User: A loop histidine of the target, a YlxR family protein from Arthrobacter, sits where all three binding loops of this nanobody meet. How is the interface built around it?

Target sequence: MQQRAPEAAPPQRTCIGCRRREDQAVLLRLAVEEIGGVATVVVDPVRRRPGRGAWMHHEPECVELAVKRHAFGRAFRAKVDSSAVVDQFRAHDEAATTAGPRHTNRPT

Starting nanobody: EVQLVESGGGLVQPGRSLTLSCAASGFTSPIYYMGWYRQAPGKQRELVAAIWGSIGGEADSVKGRFTISRDNAKNSIYLQMNSLRPEDTALYYCAALSGRRYSPNLYWGQGTQVTVSS

A model of the two together, with the target as the first chain:
Amino acid sequence: MQQRAPEAAPPQRTCIGCRRREDQAVLLRLAVEEIGGVATVVVDPVRRRPGRGAWMHHEPECVELAVKRHAFGRAFRAKVDSSAVVDQFRAHDEAATTAGPRHTNRPT
Amino acid sequence: EVQLVESGGGLVQPGRSLTLSCAASGFTSPIYYMGWYRQAPGKQRELVAAIWGSIGGEADSVKGRFTISRDNAKNSIYLQMNSLRPEDTALYYCAALSGRRYSPNLYWGQGTQVTVSS
């Protein structure tokens, strides 16, 4: 595996789920888009959308924490519909879990 | 061992197309996110395109010309590069994010050179 210098001093962001600070390179950016007049949380994988962003780990635990803590509304300082993003994270987790059995060595 | 293997780079004339491929293997944790970065001489590495699940996107500098896609069965991503320009000349890196919340890792391939010149 080639290793090179990490991205020079990337901004630090706080995961809205678990609240840990990380280099933004390891977090997924979320943004808000008006869809049918509803402020809707969307995934922004290349960080191109203007406006306020929220950041979250890709891990399913963090989306569940964000739901439990009502983190989407707080992060965007608005009522937002996060249901599609939550479903996308849950579906992503299910696909990733079945893609490769690498944890057969995990104990009980 | 984790491997990201890029291919498809080369020397092409302006206006032509290339398709880059990146195959991922050896990952013991789920791969959450994959993407393409590029670095031209004397420039900072920049994110060009990324895909998360089925949701892909391309940076504004290449939108309309480059398209990321994914083949989950082969654990691979692709970058279709159309209407290539000299400023697209760079070393193109595949990246993958894998791991757990408290120890996430961003893995990098060795890069594949794309050179666009007359």

Advisor: That is target His58, numbering each chain sequentially rather than by an antibody scheme. Every complex here is a computed model, and every binding outcome is a prediction rather than a measurement.

Four binder residues touch His58: Tyr32 and Tyr33 in the CDR1 loop, Trp52 in CDR2 and Leu97 in CDR3. Binder Ala50 and Leu47 rest against target Pro45 and Val46, respectively, while binder Arg101 forms a salt bridge with target Glu61. Each trial is compared with the reference, the best design so far, beginning with this one.

User: What does the swap Trp52Thr do?

Advisor: Predicted affinity falls sharply. The tryptophan lies against target Leu28, Val43, Gln88, Phe89 and His92 and hydrogen-bonds to His58. With threonine, the model cannot place the binder reliably, perhaps because a small polar group poorly covers this broad, partly hydrophobic surface.

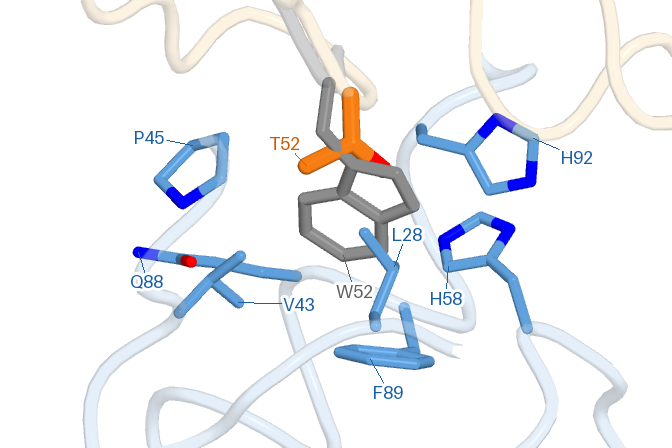
Trp52Thr near target Leu28, His58 and Phe89, with the old side chain gray, the new one orange and target residues blue. Dashes in these pictures mark polar contacts in a single prediction; the text follows the consensus of the predictions, so the two can differ.

User: And Ala50Val, also in CDR2?

Advisor: It is less likely to bind, by the model. Valine still meets target Pro45, but the binder shifts: its Trp52 loses packing against target His58, and its Tyr33 hydrogen bond moves from the backbone of target Pro45 to that of Ala25. The branched side chain probably needs more room than is available.

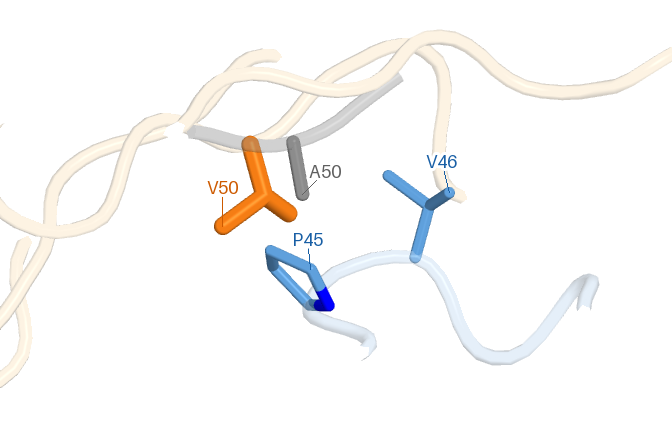
Ala50Val beside target Pro45 and Val46.

User: What about Tyr33Pro with Trp52Phe?

Advisor: The pair is predicted to impair binding. Proline touches target Leu28 and His58 but cannot donate tyrosine's hydrogen bond to Pro45. Phenylalanine keeps most of tryptophan's neighbors, losing target Gln88 and the hydrogen bond to His58. The binder also shifts, and neither swap can be blamed alone.

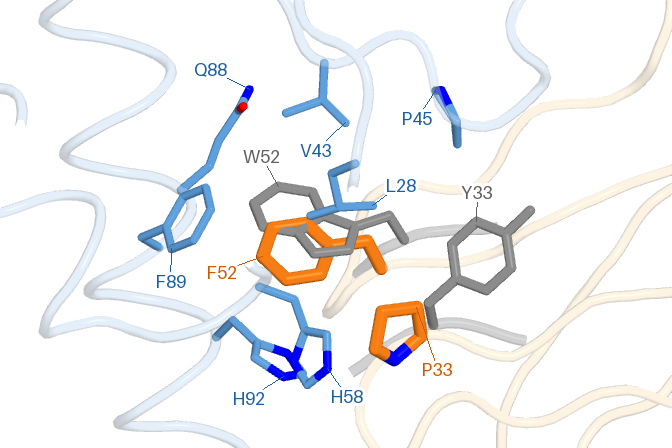
Tyr33Pro and Trp52Phe among target Leu28, Pro45, His58 and Phe89.

User: How does Tyr33Gln fare?

Advisor: Predicted affinity is about unchanged, so the reference stays. Glutamine still touches target His58 but drops the bond to Pro45. Elsewhere some packing is lost, while binder Trp52 gains a hydrogen bond to target His92. The Pro45 bond therefore looks dispensable.

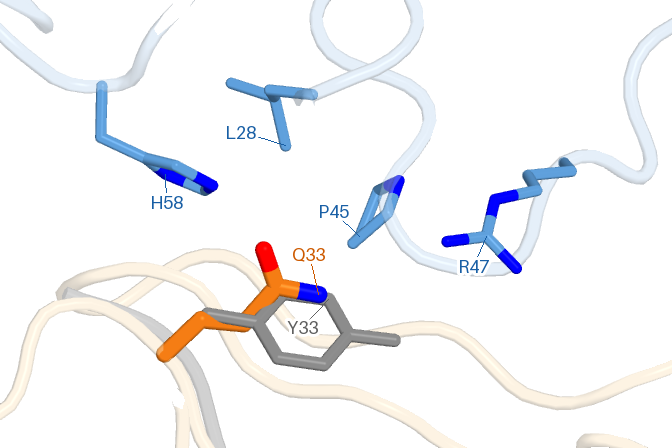
Tyr33Gln near target Pro45 and His58.

User: What happens with Ala50Tyr?

Advisor: The design is far inferior by the score. Alanine's methyl group fits against target Pro45, whereas tyrosine yields no dependable complex. Together with the valine result, this suggests a tight space where the penalty grows with size.

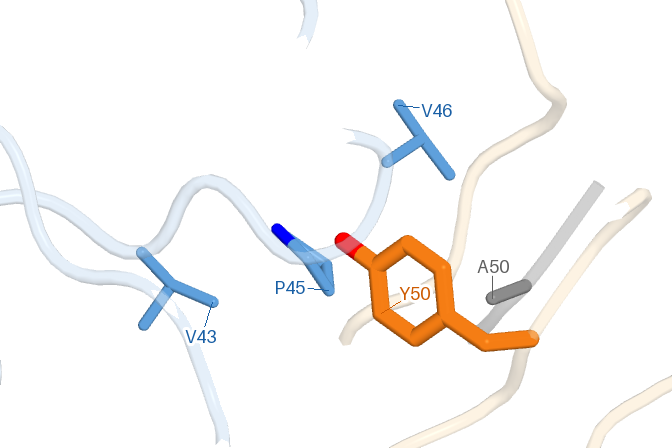
Ala50Tyr beside target Val43, Pro45 and Val46.

User: And Tyr32Pro together with Trp52Val?

Advisor: They leave predicted affinity about level and are not kept. Proline retains target His58 but gives up Glu59 and His92. In a shifted pose, valine touches target Leu28, Val43, Pro45 and His58, without tryptophan's reach to Gln88, Phe89 and His92. A tie could mean two neutral swaps or opposing effects.

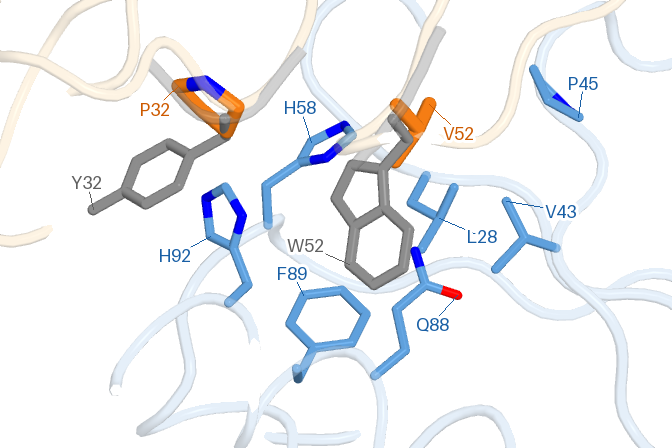
Tyr32Pro and Trp52Val near target Val43, His58 and His92.

User: What does Leu97Arg do in CDR3?

Advisor: The model makes it much less likely to bind. Leucine nestles against target Val26 and His58, and with arginine no convincing arrangement emerges. Burying a long, charged side chain there is probably costly.

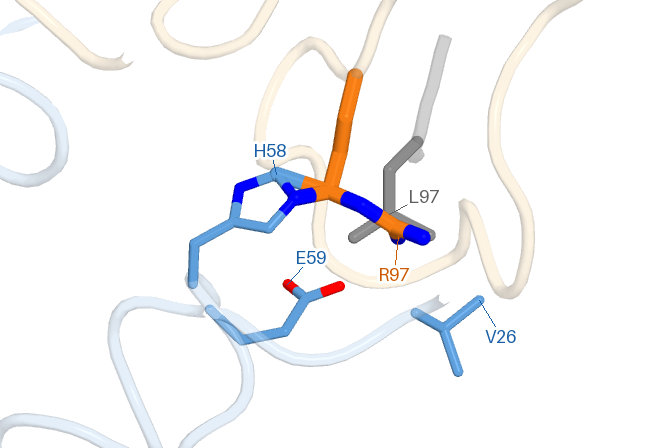
Leu97Arg near target Val26, His58 and Glu59.

User: What about Tyr32Pro alone?

Advisor: Predicted affinity rises, and this becomes the reference. Proline keeps only target His58, losing tyrosine's contacts with Glu59 and His92, including a backbone hydrogen bond to the latter. Contacts do not explain the gain, though proline may stiffen CDR1 in a useful shape. The earlier tie now suggests that Trp52Val cancels this benefit.

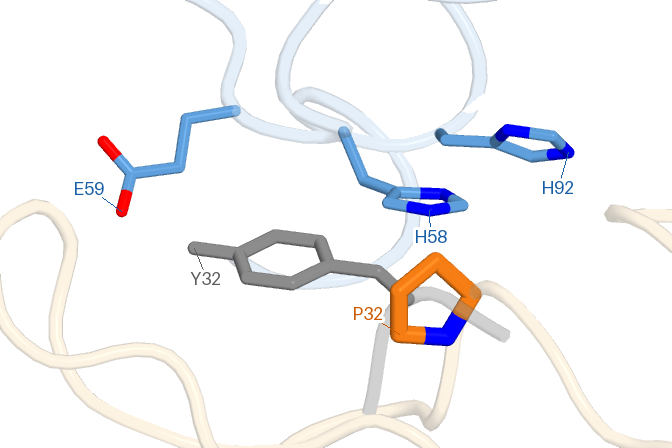
Tyr32Pro beside target His58, Glu59 and His92.

User: From there, how do Pro32Leu and Trp52Gln fare?

Advisor: Together they are predicted to impair binding severely. Proline's contact with target His58 and tryptophan's broad footprint give way to a complex too uncertain to interpret. Earlier trials suggest both residues matter, but this one cannot divide the cost.

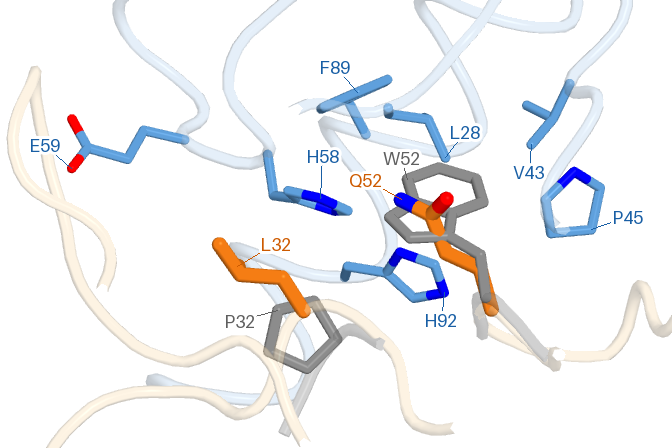
Pro32Leu and Trp52Gln, laid onto the earlier design's pose, near target His58, Phe89 and His92.

User: And Ser54His with Gly57Ile, in CDR2?

Advisor: Predicted affinity falls steeply. Ser54 has no steady partner, and Gly57 only grazes target Pro45 and Val46. The variant has no reliable placement. Isoleucine might crowd the target or distort the loop, although histidine could also contribute.

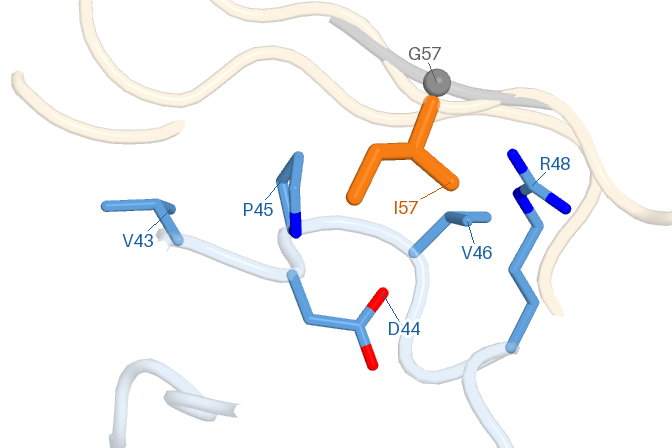
Gly57Ile, laid onto the earlier design's pose, near target Pro45 and Val46.

User: What does Leu97Arg do with binder Pro32 in place?

Advisor: It is again far inferior by the score. Leucine's fit against target Val26 and His58 is replaced by no credible binding mode, so the penalty holds with either version of CDR1.

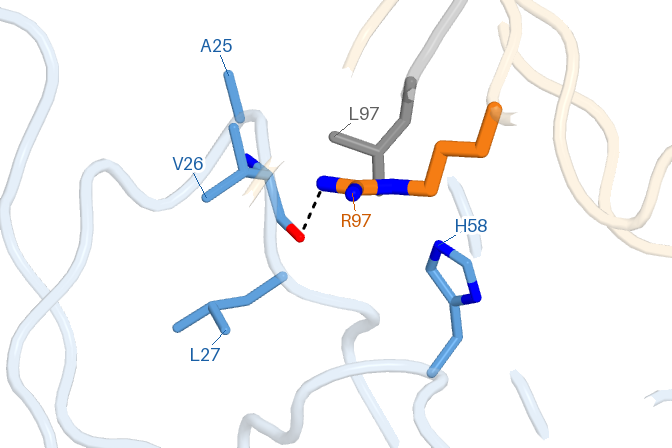
Leu97Arg beside target Ala25, Val26 and His58.

User: And Leu97Val?

Advisor: This swap is predicted to improve binding and joins the reference. Valine keeps both target Val26 and His58. Binder Tyr37 gains a hydrogen bond to target Arg47 and binder Pro104 reaches target Glu22, while binder Ile55 leaves target Val43 and Pro45. A shorter hydrophobic side chain may let the surrounding surfaces settle better.

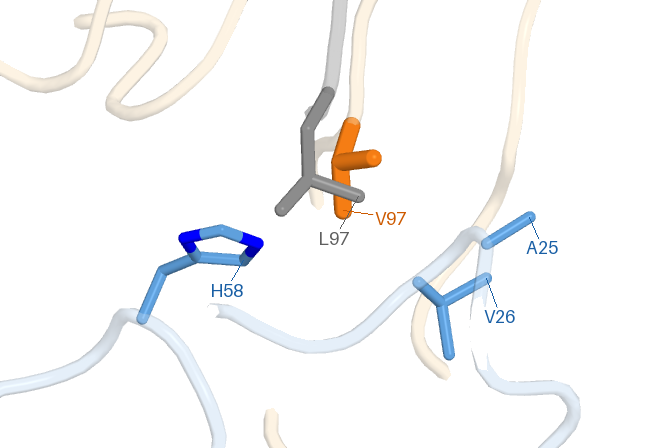
Leu97Val near target Ala25, Val26 and His58.

User: What comes of Glu58Tyr in the binder's CDR2?

Advisor: It is about as likely to bind, by the model, and is not adopted. Glutamate brushes target Val46 and Arg48, tyrosine only Val46. Binder Tyr37 and Leu47 lose their contacts with target Arg47 at no evident net cost.

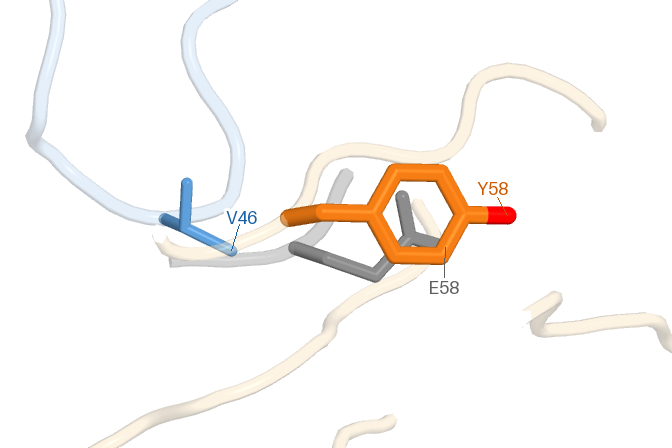
Glu58Tyr beside target Val46.

User: How about Tyr33Pro with Gly56Asp?

Advisor: Predicted affinity falls. Proline keeps target Leu28 and His58 but loses Pro45, which aspartate, like glycine, only skims. The binder shifts, gaining some contacts but parting its Pro32 from target His58. Both trials containing Tyr33Pro fare worse, which casts suspicion on it, though neither isolates it.

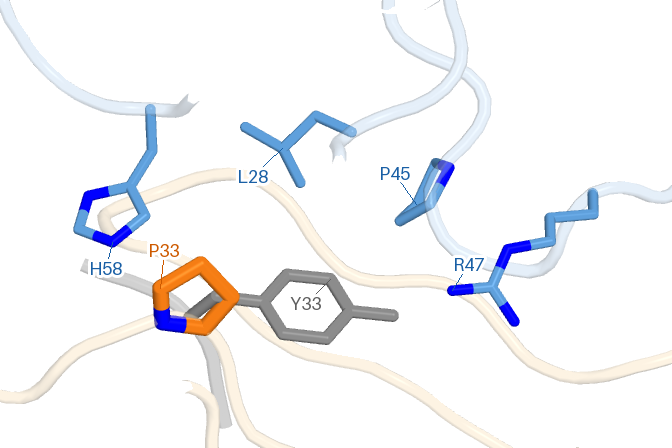
Tyr33Pro near target Leu28, Pro45 and His58.

User: What does Trp52Ile do?

Advisor: By the model, it is far less likely to bind. Isoleucine touches target Leu28, Val43, Pro45 and His58 and makes a backbone hydrogen bond to Gln88, but misses Phe89. Binder Tyr33 also loses target Leu28 and Pro45. Hydrophobicity alone apparently cannot replace the wide ring, though the contacts leave unclear why valine seems less costly in its paired trial.

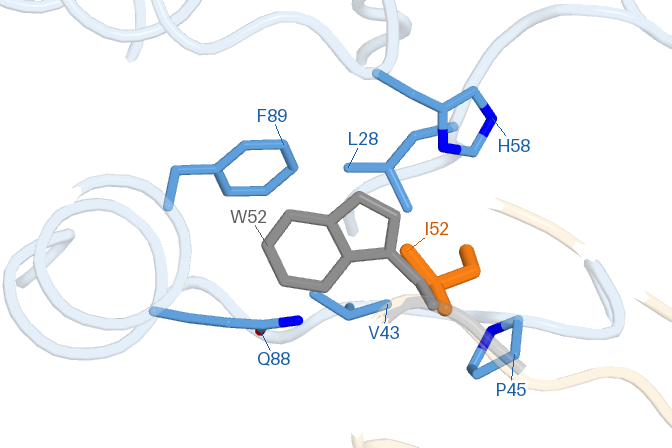
Trp52Ile among target Leu28, Val43, Gln88 and Phe89.

User: And Gly57Trp?

Advisor: Predicted affinity drops heavily. Glycine sits just within reach of target Pro45 and Val46, and with tryptophan the model finds no trustworthy fit. This single swap suggests that the position needs glycine's small size or its backbone freedom.

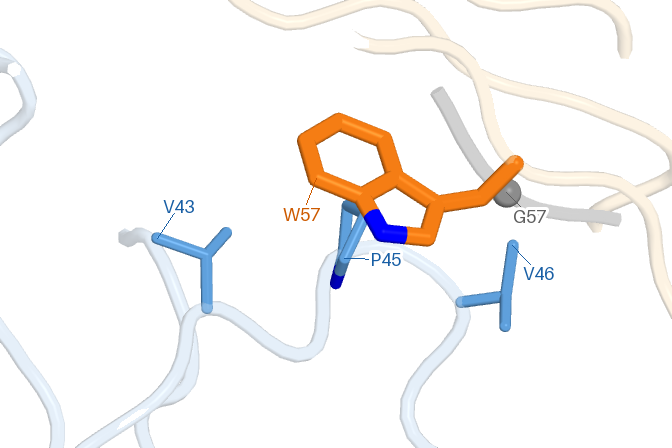
Gly57Trp beside target Val43, Pro45 and Val46.

User: How does Ile55Val compare?

Advisor: It roughly ties by the score, so isoleucine stays. The side chain trades target Gln88 for Val43. Binder Pro32 gains target His92, while binder Tyr37 loses its bond to target Arg47. Either branched hydrophobic residue seems acceptable.

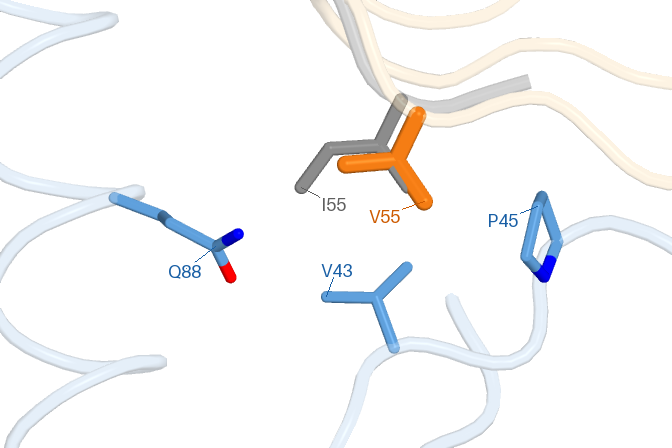
Ile55Val near target Val43, Pro45 and Gln88.

User: What about Arg100Ser in CDR3?

Advisor: The variant is superior by the score and becomes the reference. Arginine only brushes target Glu59 and Pro107, and serine only Glu59. Neighboring binder Arg101, however, gains a salt bridge to Glu59, while binder Tyr37 loses its bond to target Arg47. Removing one of two adjacent positive charges may free the other to pair.

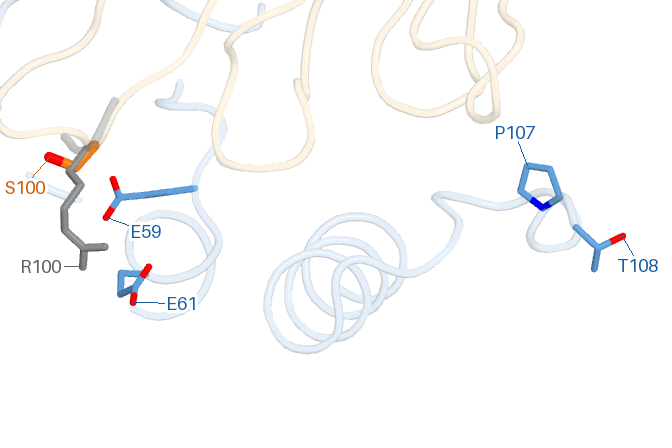
Arg100Ser near target Glu59, Glu61 and Pro107.

User: And Tyr33Trp with Gly53Tyr?

Advisor: Predicted affinity rises, and both are kept. Tryptophan preserves the hydrogen bond to target Pro45's backbone and the contacts with Pro45 and His58, though not Leu28. In CDR2, tyrosine lies against target His92, which glycine hardly reaches. Binder Ala50 gains target Val46, binder Trp52 trades packing against target His58 for Pro45, and binder Pro30 leaves target Ala96. Added aromatic surface plausibly helps, but neither swap can take the credit alone.

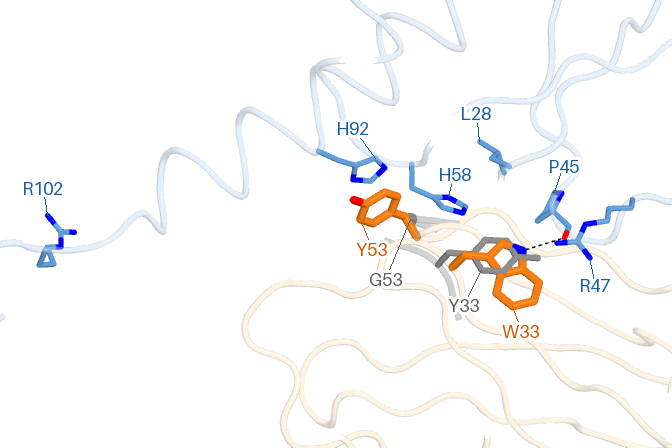
Tyr33Trp and Gly53Tyr near target Pro45, His58 and His92.

User: Which design is best overall?

Advisor: The one carrying Tyr32Pro, Tyr33Trp, Gly53Tyr, Leu97Val and Arg100Ser. It is far superior to the start by the score, and its interface is modeled with confidence.

Final nanobody: EVQLVESGGGLVQPGRSLTLSCAASGFTSPIPWMGWYRQAPGKQRELVAAIWYSIGGEADSVKGRFTISRDNAKNSIYLQMNSLRPEDTALYYCAAVSGSRYSPNLYWGQGTQVTVSS

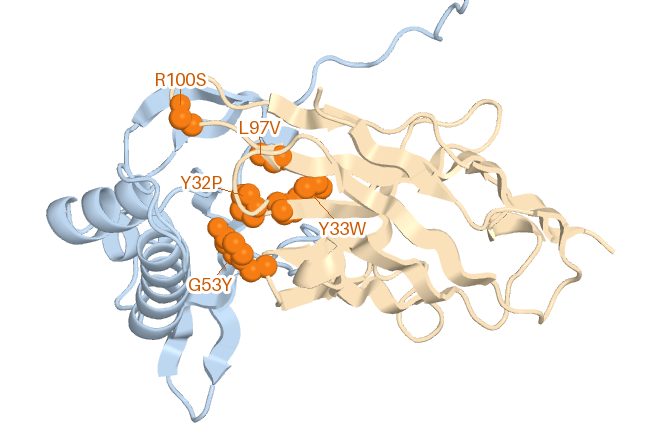
The final complex, with the target pale blue, the binder pale orange and side chains that differ from the start as orange spheres.

User: What does this target want from a binder?

Advisor: The predictions favor a hydrophobic, aromatic center. Binder Trp52 spans target Leu28, Val43, Phe89 and His92 and hydrogen-bonds to His58. Binder Trp33 and Tyr53, favored as a pair, cover target Pro45 and His92.

Around that center they favor compact binder residues: proline at 32 against target His58, alanine at 50 against Pro45, valine at 97 against Val26, and glycine at 57. Binder Arg101 supplies positive charge for target Glu59 and Glu61, with serine preferred to arginine beside it. Binder positions 55 and 58 tolerate the swaps tried.

The predictions argue against shrinking Trp52, adding bulk at 50 or 57, placing arginine at 97 and, less certainly, putting proline at 33.